The target is a MaoC-like domain-containing protein from Pseudomonadota: MTQPPLEVGKTYLTPGRTVGESDITLFAGLVGDFTPVHMDAEYCSRTSFGSRIAHGPLTMSTAIGLFTHVGVLGERVVALLNLNWDFSAPVRIGDTIRAEVTIEALRPTSKGGRHVCTLLFRVLNQTGAEIQRGTMKVLLQGL

The starting binder is an antibody Fv with a heavy chain (HC) and a light chain (LC): VH: QVQLQQSGAELVKPGASVKLSCKASGYDYTNGRINWVRQRPEQGLEWIGWISTNSGWIQYNEKFKGKATLTTDTSSSTAYMQLSRLTSEDSAVYFCARNEFFEGDVYWGQGTLVTVSA VL: DIVMTQSPATLSVTPGDRVSLSCRASQSIYESVHWYQQKSHESPRLLIKYANQLASGIPSRFSGSGSGSDFTLSINSVEPEDVGVYYCQNIAYEPYTFGAGTKLELK

Structure prediction before any mutation:
């Protein structure tokens, strides 16, 4: 399968995805994180958030997943090497998130045919607020 | 209480550099970004850039690239801005401001006056 | 860069007046606008975050409204202590530009 060439500096826009109550419940069950700020609406009504908020890792993973729909990396992906991430705003049930993803660097490894790709994510909600900013380093093959 | 204490006024000659400091207290220093803002006499506010004290990332207003350099020292909870190759147009009050993660409040330092004079 | 246009440049008021200050962005920034007050010889103070949310410790006479490209700061009963310059700031896209400000003064 032929993939388009990777261009350092190019920014891709992902589709949006609305975060539902079921997403939070399923993620909590999957990973075992039942912290009250995610699960207990009565507790949250007494906090500054006012309502339940999504797990940071759930919405980070959602943004990464949305990027796969753009079709840039595909079968080139060998392994995830690093995530470095700022979580700067809550995501509530009903919020829609999307990502702006930039290829920040593409560097060959000492083994031929592989590269380390650094991707910068800027994750936005429906109001234009930046909810996350992070870098993802992936090991690629077949460039 | 969140406090940002900025360094004292600077009087410098054209062509010089100056390094301004912004010492934070009253919160987890890694929670948020430190922004820098310029206010020239009788003029409004200009955003210079920010540094994330959590991730170490830096963003500059393109207008200030090459003029301003942002750094941070987590061990002393202090953010710095170096201004290079100063001219009279750089005479201004320079503010630091902390943008809090999640709650989104913004807290300002008292400002540092920089005067560039021959 | 997003240009933030504030009007009027100066607004002269009597205590007790209801006032509205306008801020227009050169493109849609959704609700990503902060409003600040700067009194003479002081640092700016955050009044409104994200177009319509009252910041911590700010009196309820202040409110914000708008979305997209047109935003309004309202003071429902001006007090003498409200004299100062009011700025809006784009926080949607870097650079996070400010408007030129509206000076609020007493008659």

The site spans two target strands, around D86 and R133, and the loops beside them. The HC covers those strands and reaches target S48, F49 and S88 to P90, while the LC meets target R122 and the loop from T127 to A129. Numbering runs sequentially along each chain, without an antibody scheme.

All structures and outcomes here come from computational prediction, and none is measured. Each round alters the parent sequence, meaning the best design so far.

## Round 1: HC 101 and 103

With F to T at HC position 101 and E to N at HC position 103, this binder is predicted to grip the target far worse. In the parent's CDR-H3, F101 rests against target D86 and S88, and E103 hydrogen bonds to target S48. The variant cannot be placed reliably on the target, so its contacts are unknown and neither change can be singled out.

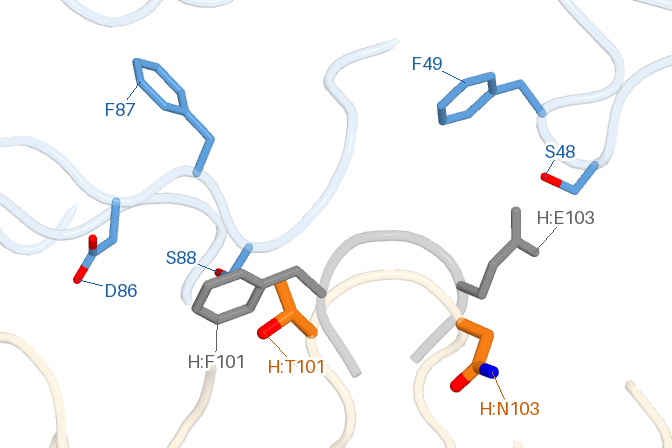
F to T at HC 101 and E to N at HC 103 near target S48, D86 and S88, with old side chains gray, new ones orange and target residues blue. These views use one predicted model apiece and draw its polar contacts as dashes; the discussion ignores those that don't recur across predictions.

## Round 2: LC 31

For the variant with E to Q at LC position 31, the modelled interface binds better. Both residues sit against target T127 and make a backbone-to-backbone hydrogen bond with it, so the contacts don't explain the gain. Glutamine is similar in size but neutral, which suggests that this spot in CDR-L1 does better without a negative charge. The change joins the parent sequence.

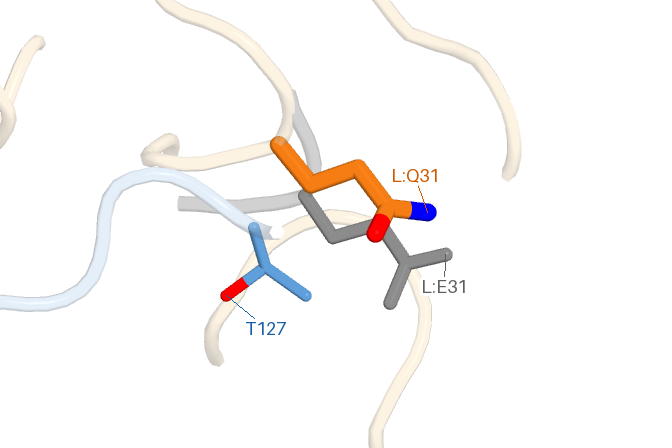
E to Q at LC 31, beside target T127.

## Round 3: HC 103 and LC 93

Changing E to D at HC position 103 and Y to N at LC position 93 is expected to make binding weaker. The shorter aspartate only grazes target S48, losing the hydrogen bond. In CDR-L3, asparagine trades tyrosine's packing and hydrogen bond with target E100 for a hydrogen bond to target R122. Either change could be responsible, and both are dropped.

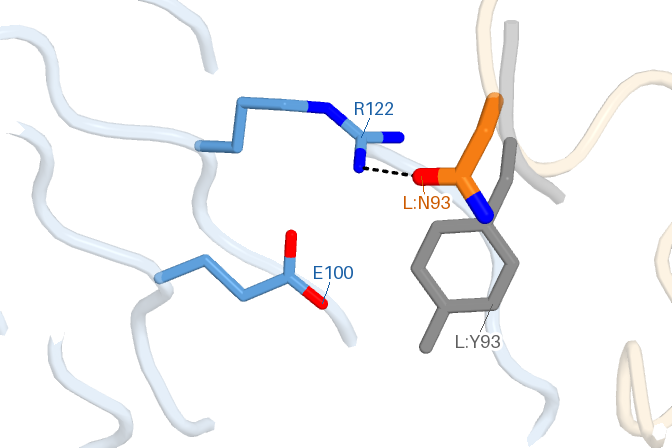
Y to N at LC 93, with target E100 and R122.

## Round 4: HC 106 and LC 30

With V to I at HC position 106 and Y to K at LC position 30, the predicted grip improves. Neither residue at HC 106 makes steady contact with the target. LC K30 keeps the packing against target T127 and G128 but brings a positive charge near target R98, while HC E103 loses its bond to target S48. Nothing here readily explains the improvement. Both changes carry forward.

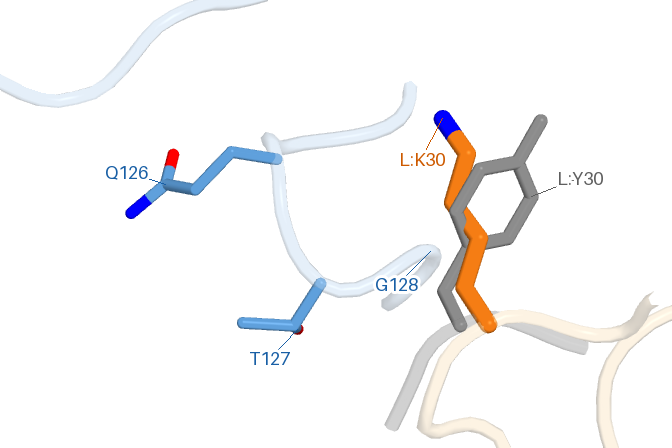
Y to K at LC 30, beside target Q126, T127 and G128.

## Round 5: HC 57

The variant with W to M at HC position 57 is computed to bind better. This CDR-H2 tryptophan spreads across target N84 to D86 and R133 to T135, whereas methionine covers just D86, R133 and G134. HC S55 gains a backbone hydrogen bond with target N84, HC E103 regains target S48, and LC K30 is no longer close to target R98. A slimmer, flexible side chain may let the binder settle more comfortably against the strands. The parent sequence takes the methionine.

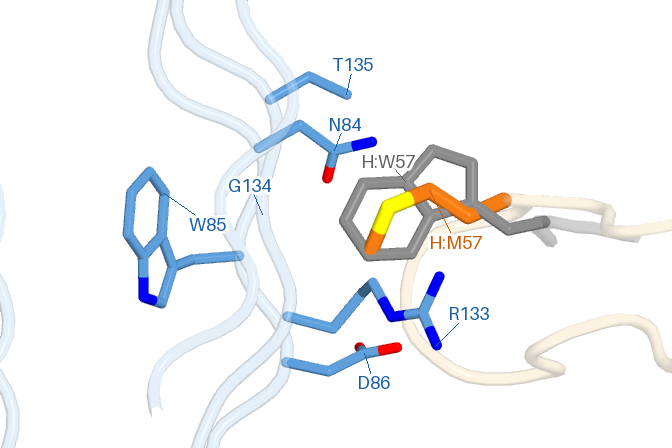
W to M at HC 57, with target N84 to D86 and R133 to T135.

## Round 6: HC 52 and LC 31

Changing S to H at HC position 52 and Q to R at LC position 31 is expected to make binding far weaker. Arginine preserves the contacts with target T127. Histidine, however, presses against target D86 without serine's hydrogen bond, and HC N54 and S55 lose their bonds to target D86 and N84, respectively. Crowding in CDR-H2 is a plausible cause, though arginine could contribute. Neither change is kept.

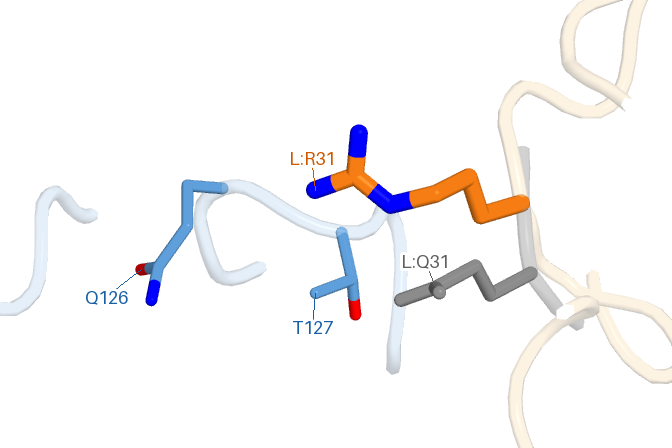
Q to R at LC 31, beside target Q126 and T127.

## Round 7: HC 102

With F to M at HC position 102, the modelled grip is worse. Phenylalanine nestles among target F49 and F87 to P90, pairing its backbone with that of S88. Methionine gives up that strand and loop to lie against target S48 and F49. Contacts around target D86 also rearrange, with HC R33 gaining a salt bridge and HC N54 and F101 letting go, so the cause is hard to locate. The parent sequence stands.

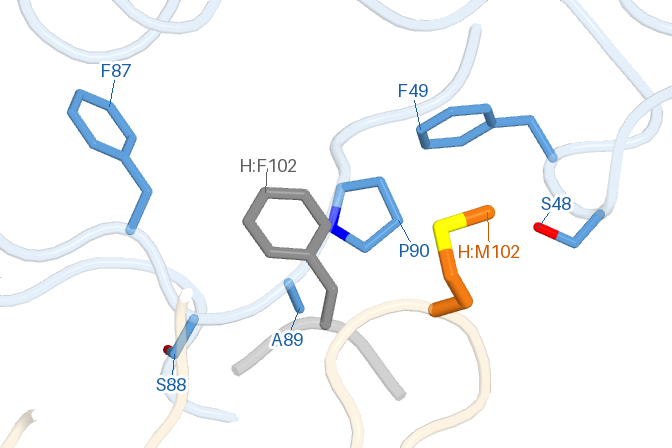
F to M at HC 102, among target S48, F49 and F87 to P90.

## Round 8: HC 102, LC 32 and 93

For the variant with F to L at HC position 102, S to A at LC position 32 and Y to K at LC position 93, the interface is predicted to bind better. Leucine leaves target F87 to P90, lies against S48 and F49, and makes a backbone hydrogen bond with target R92. Alanine swaps serine's bond to target G128 for a backbone pairing with T127 and close packing against G128 and A129. Lysine gives up target E100 and only brushes R122.

HC R33 also gains a salt bridge to target D86, but it did so in round 7 too, so that alone is unlikely to explain the result. All three changes enter the parent sequence, and their contributions can't be separated.

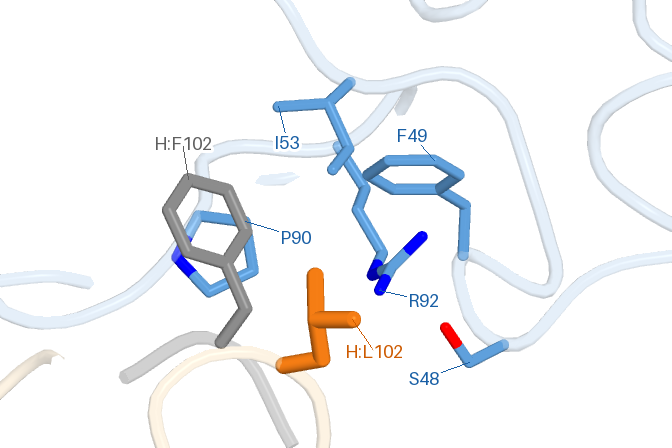
F to L at HC 102 near target S48, F49 and R92, with the old binder laid onto the new pose.

## Round 9: HC 102

Changing L to R at HC position 102 is expected to leave binding about the same. Arginine keeps leucine's contacts with target S48, F49 and R92 and adds a hydrogen bond to S48. Its long carbon stem probably stands in for leucine, while the extra bond may merely replace one with water. Leucine stays.

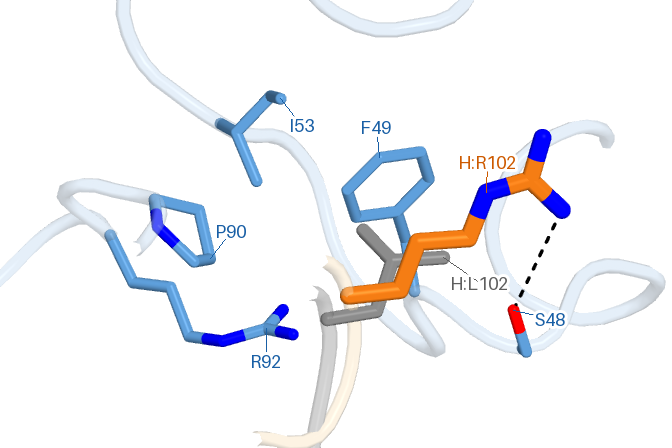
L to R at HC 102, near target S48, F49 and R92.

## Round 10: HC 52

With S to D at HC position 52, this binder is predicted to grip worse. Serine's hydroxyl hydrogen bonds to target D86, whereas aspartate confronts it with another negative charge. The salt bridge from HC R33 to target D86 disappears too. Repulsion and the lost bonds likely account for the decline, and serine remains.

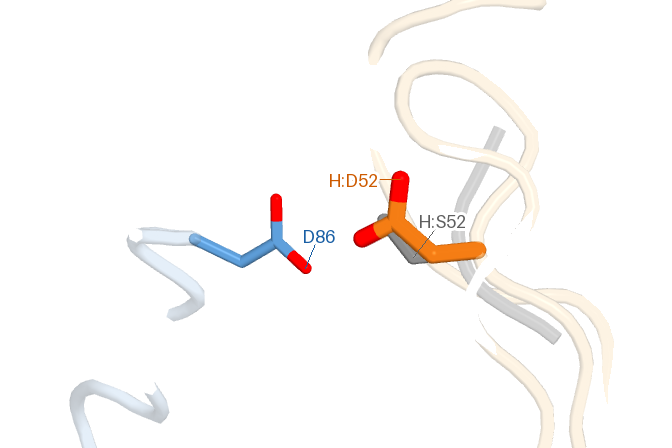
S to D at HC 52, beside target D86.

## Round 11: LC 31

For the variant with Q to S at LC position 31, the modelled interface binds about as well as before. Serine retains the packing and backbone hydrogen bond with target T127, which suggests that glutamine's length adds little. The parent sequence is unchanged.

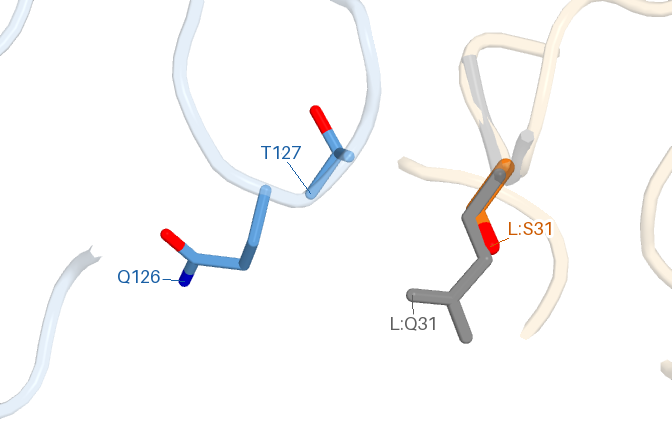
Q to S at LC 31, beside target Q126 and T127.

## Round 12: LC 93

Changing K to R at LC position 93 should make little difference to predicted binding. Where lysine hardly reaches target R122, arginine forms a salt bridge with target E100 but also sits near the positive charge of R122. Attraction and repulsion may roughly cancel. Lysine is retained.

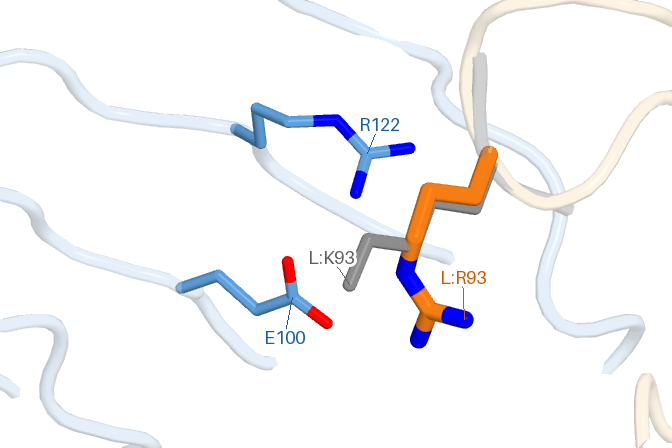
K to R at LC 93, with target E100 and R122.

## Round 13: LC 30, 50 and 96

With K to D at LC position 30, Y to H at LC position 50 and Y to W at LC position 96, the computed grip is far worse. Aspartate replaces a like-charge pairing with a salt bridge to target R98. Histidine keeps target A129 but loses T127, and tryptophan, like the tyrosine before it, only skims the target. HC R33 also loses its bridge to target D86. The culprit is unclear, but one attractive new charge pair does not rescue the set, which is discarded.

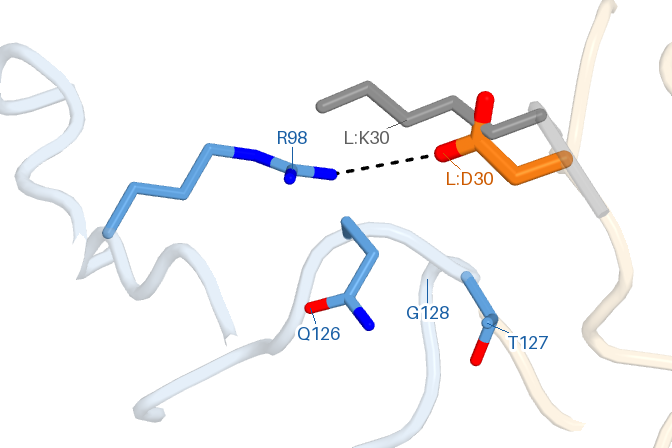
K to D at LC 30, near target R98, T127 and G128.

## Round 14: HC 33 and 102

The variant with R to Y at HC position 33 and L to F at HC position 102 is predicted to bind worse. Phenylalanine recovers its earlier contacts with target F87 to P90, leaving S48 and R92. In CDR-H1, neutral tyrosine cannot replace arginine's salt bridges to target D86 and E130. That loss is a reasonable suspect, though it isn't tested alone. Both changes are set aside.

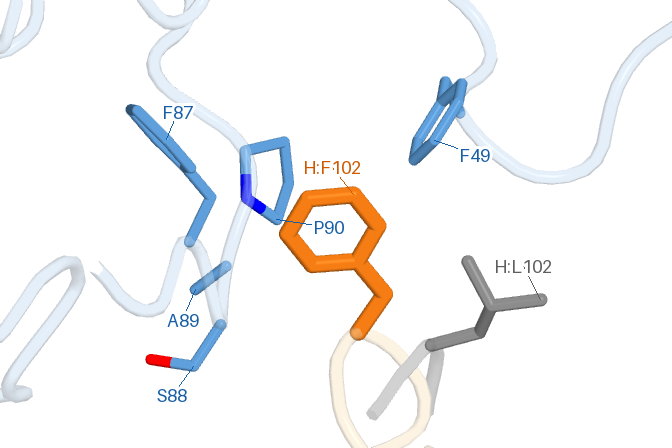
L to F at HC 102 near target F49 and F87 to P90, with the old binder laid onto the new pose.

## Round 15: LC 31

Changing Q to Y at LC position 31 is expected to leave binding much as it is. Even a large ring keeps the same packing and backbone bond with target T127, consistent with a contact that depends mostly on the main chain. Glutamine stays.

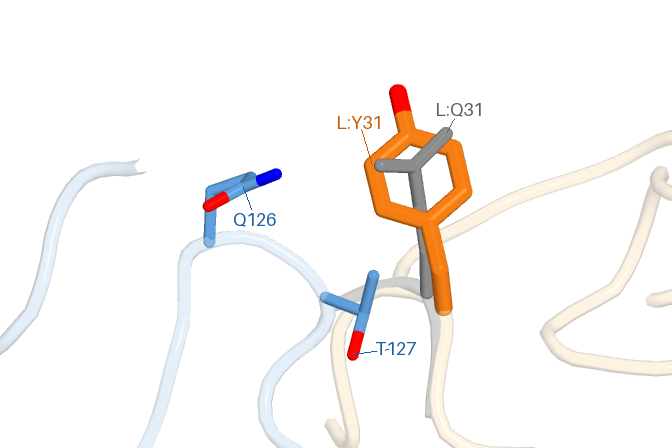
Q to Y at LC 31, beside target Q126 and T127.

## The final design

The best design is the one from round 8, predicted to bind far better than the start, with a confidently modelled interface. It carries HC M57, L102 and I106, plus LC K30, Q31, A32 and K93.

Its sequence is: VH: QVQLQQSGAELVKPGASVKLSCKASGYDYTNGRINWVRQRPEQGLEWIGWISTNSGMIQYNEKFKGKATLTTDTSSSTAYMQLSRLTSEDSAVYFCARNEFLEGDIYWGQGTLVTVSA VL: DIVMTQSPATLSVTPGDRVSLSCRASQSIKQAVHWYQQKSHESPRLLIKYANQLASGIPSRFSGSGSGSDFTLSINSVEPEDVGVYYCQNIAKEPYTFGAGTKLELK

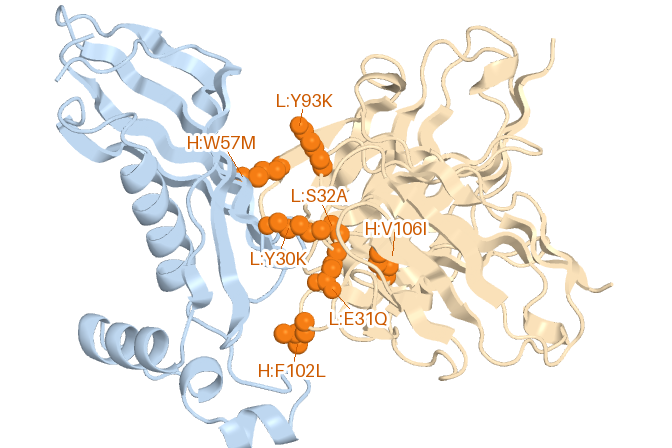
The final complex, with the target pale blue, the binder pale orange and side chains that differ from the start as orange spheres.

## What this target wants

Around target D86, the predictions favor hydrogen bond donors and positive charge: small serines at HC 52 and 55, and HC R33, which also bridges to target E130. Across the strands, flexible methionine at HC 57 is preferred to tryptophan. Target R133 is held by HC W50, HC Q59 and LC E94, none of which is varied.

In CDR-H3, the favored design lays HC F101 against target F87 to P90, with leucine or arginine at HC 102 reaching target F49 and R92. The target's T127 loop is held through backbone bonds from LC 31 and A32, with packing from LC K30 and Y50. Neutral glutamine, serine and tyrosine all suit LC 31.

The predictions argue most directly against aspartate at HC 52, glutamate at LC 31 and, in the setting tried, methionine at HC 102. Histidine at HC 52 and replacements of HC R33, HC F101 or LC Y50 also look risky, though that evidence comes only from combined changes.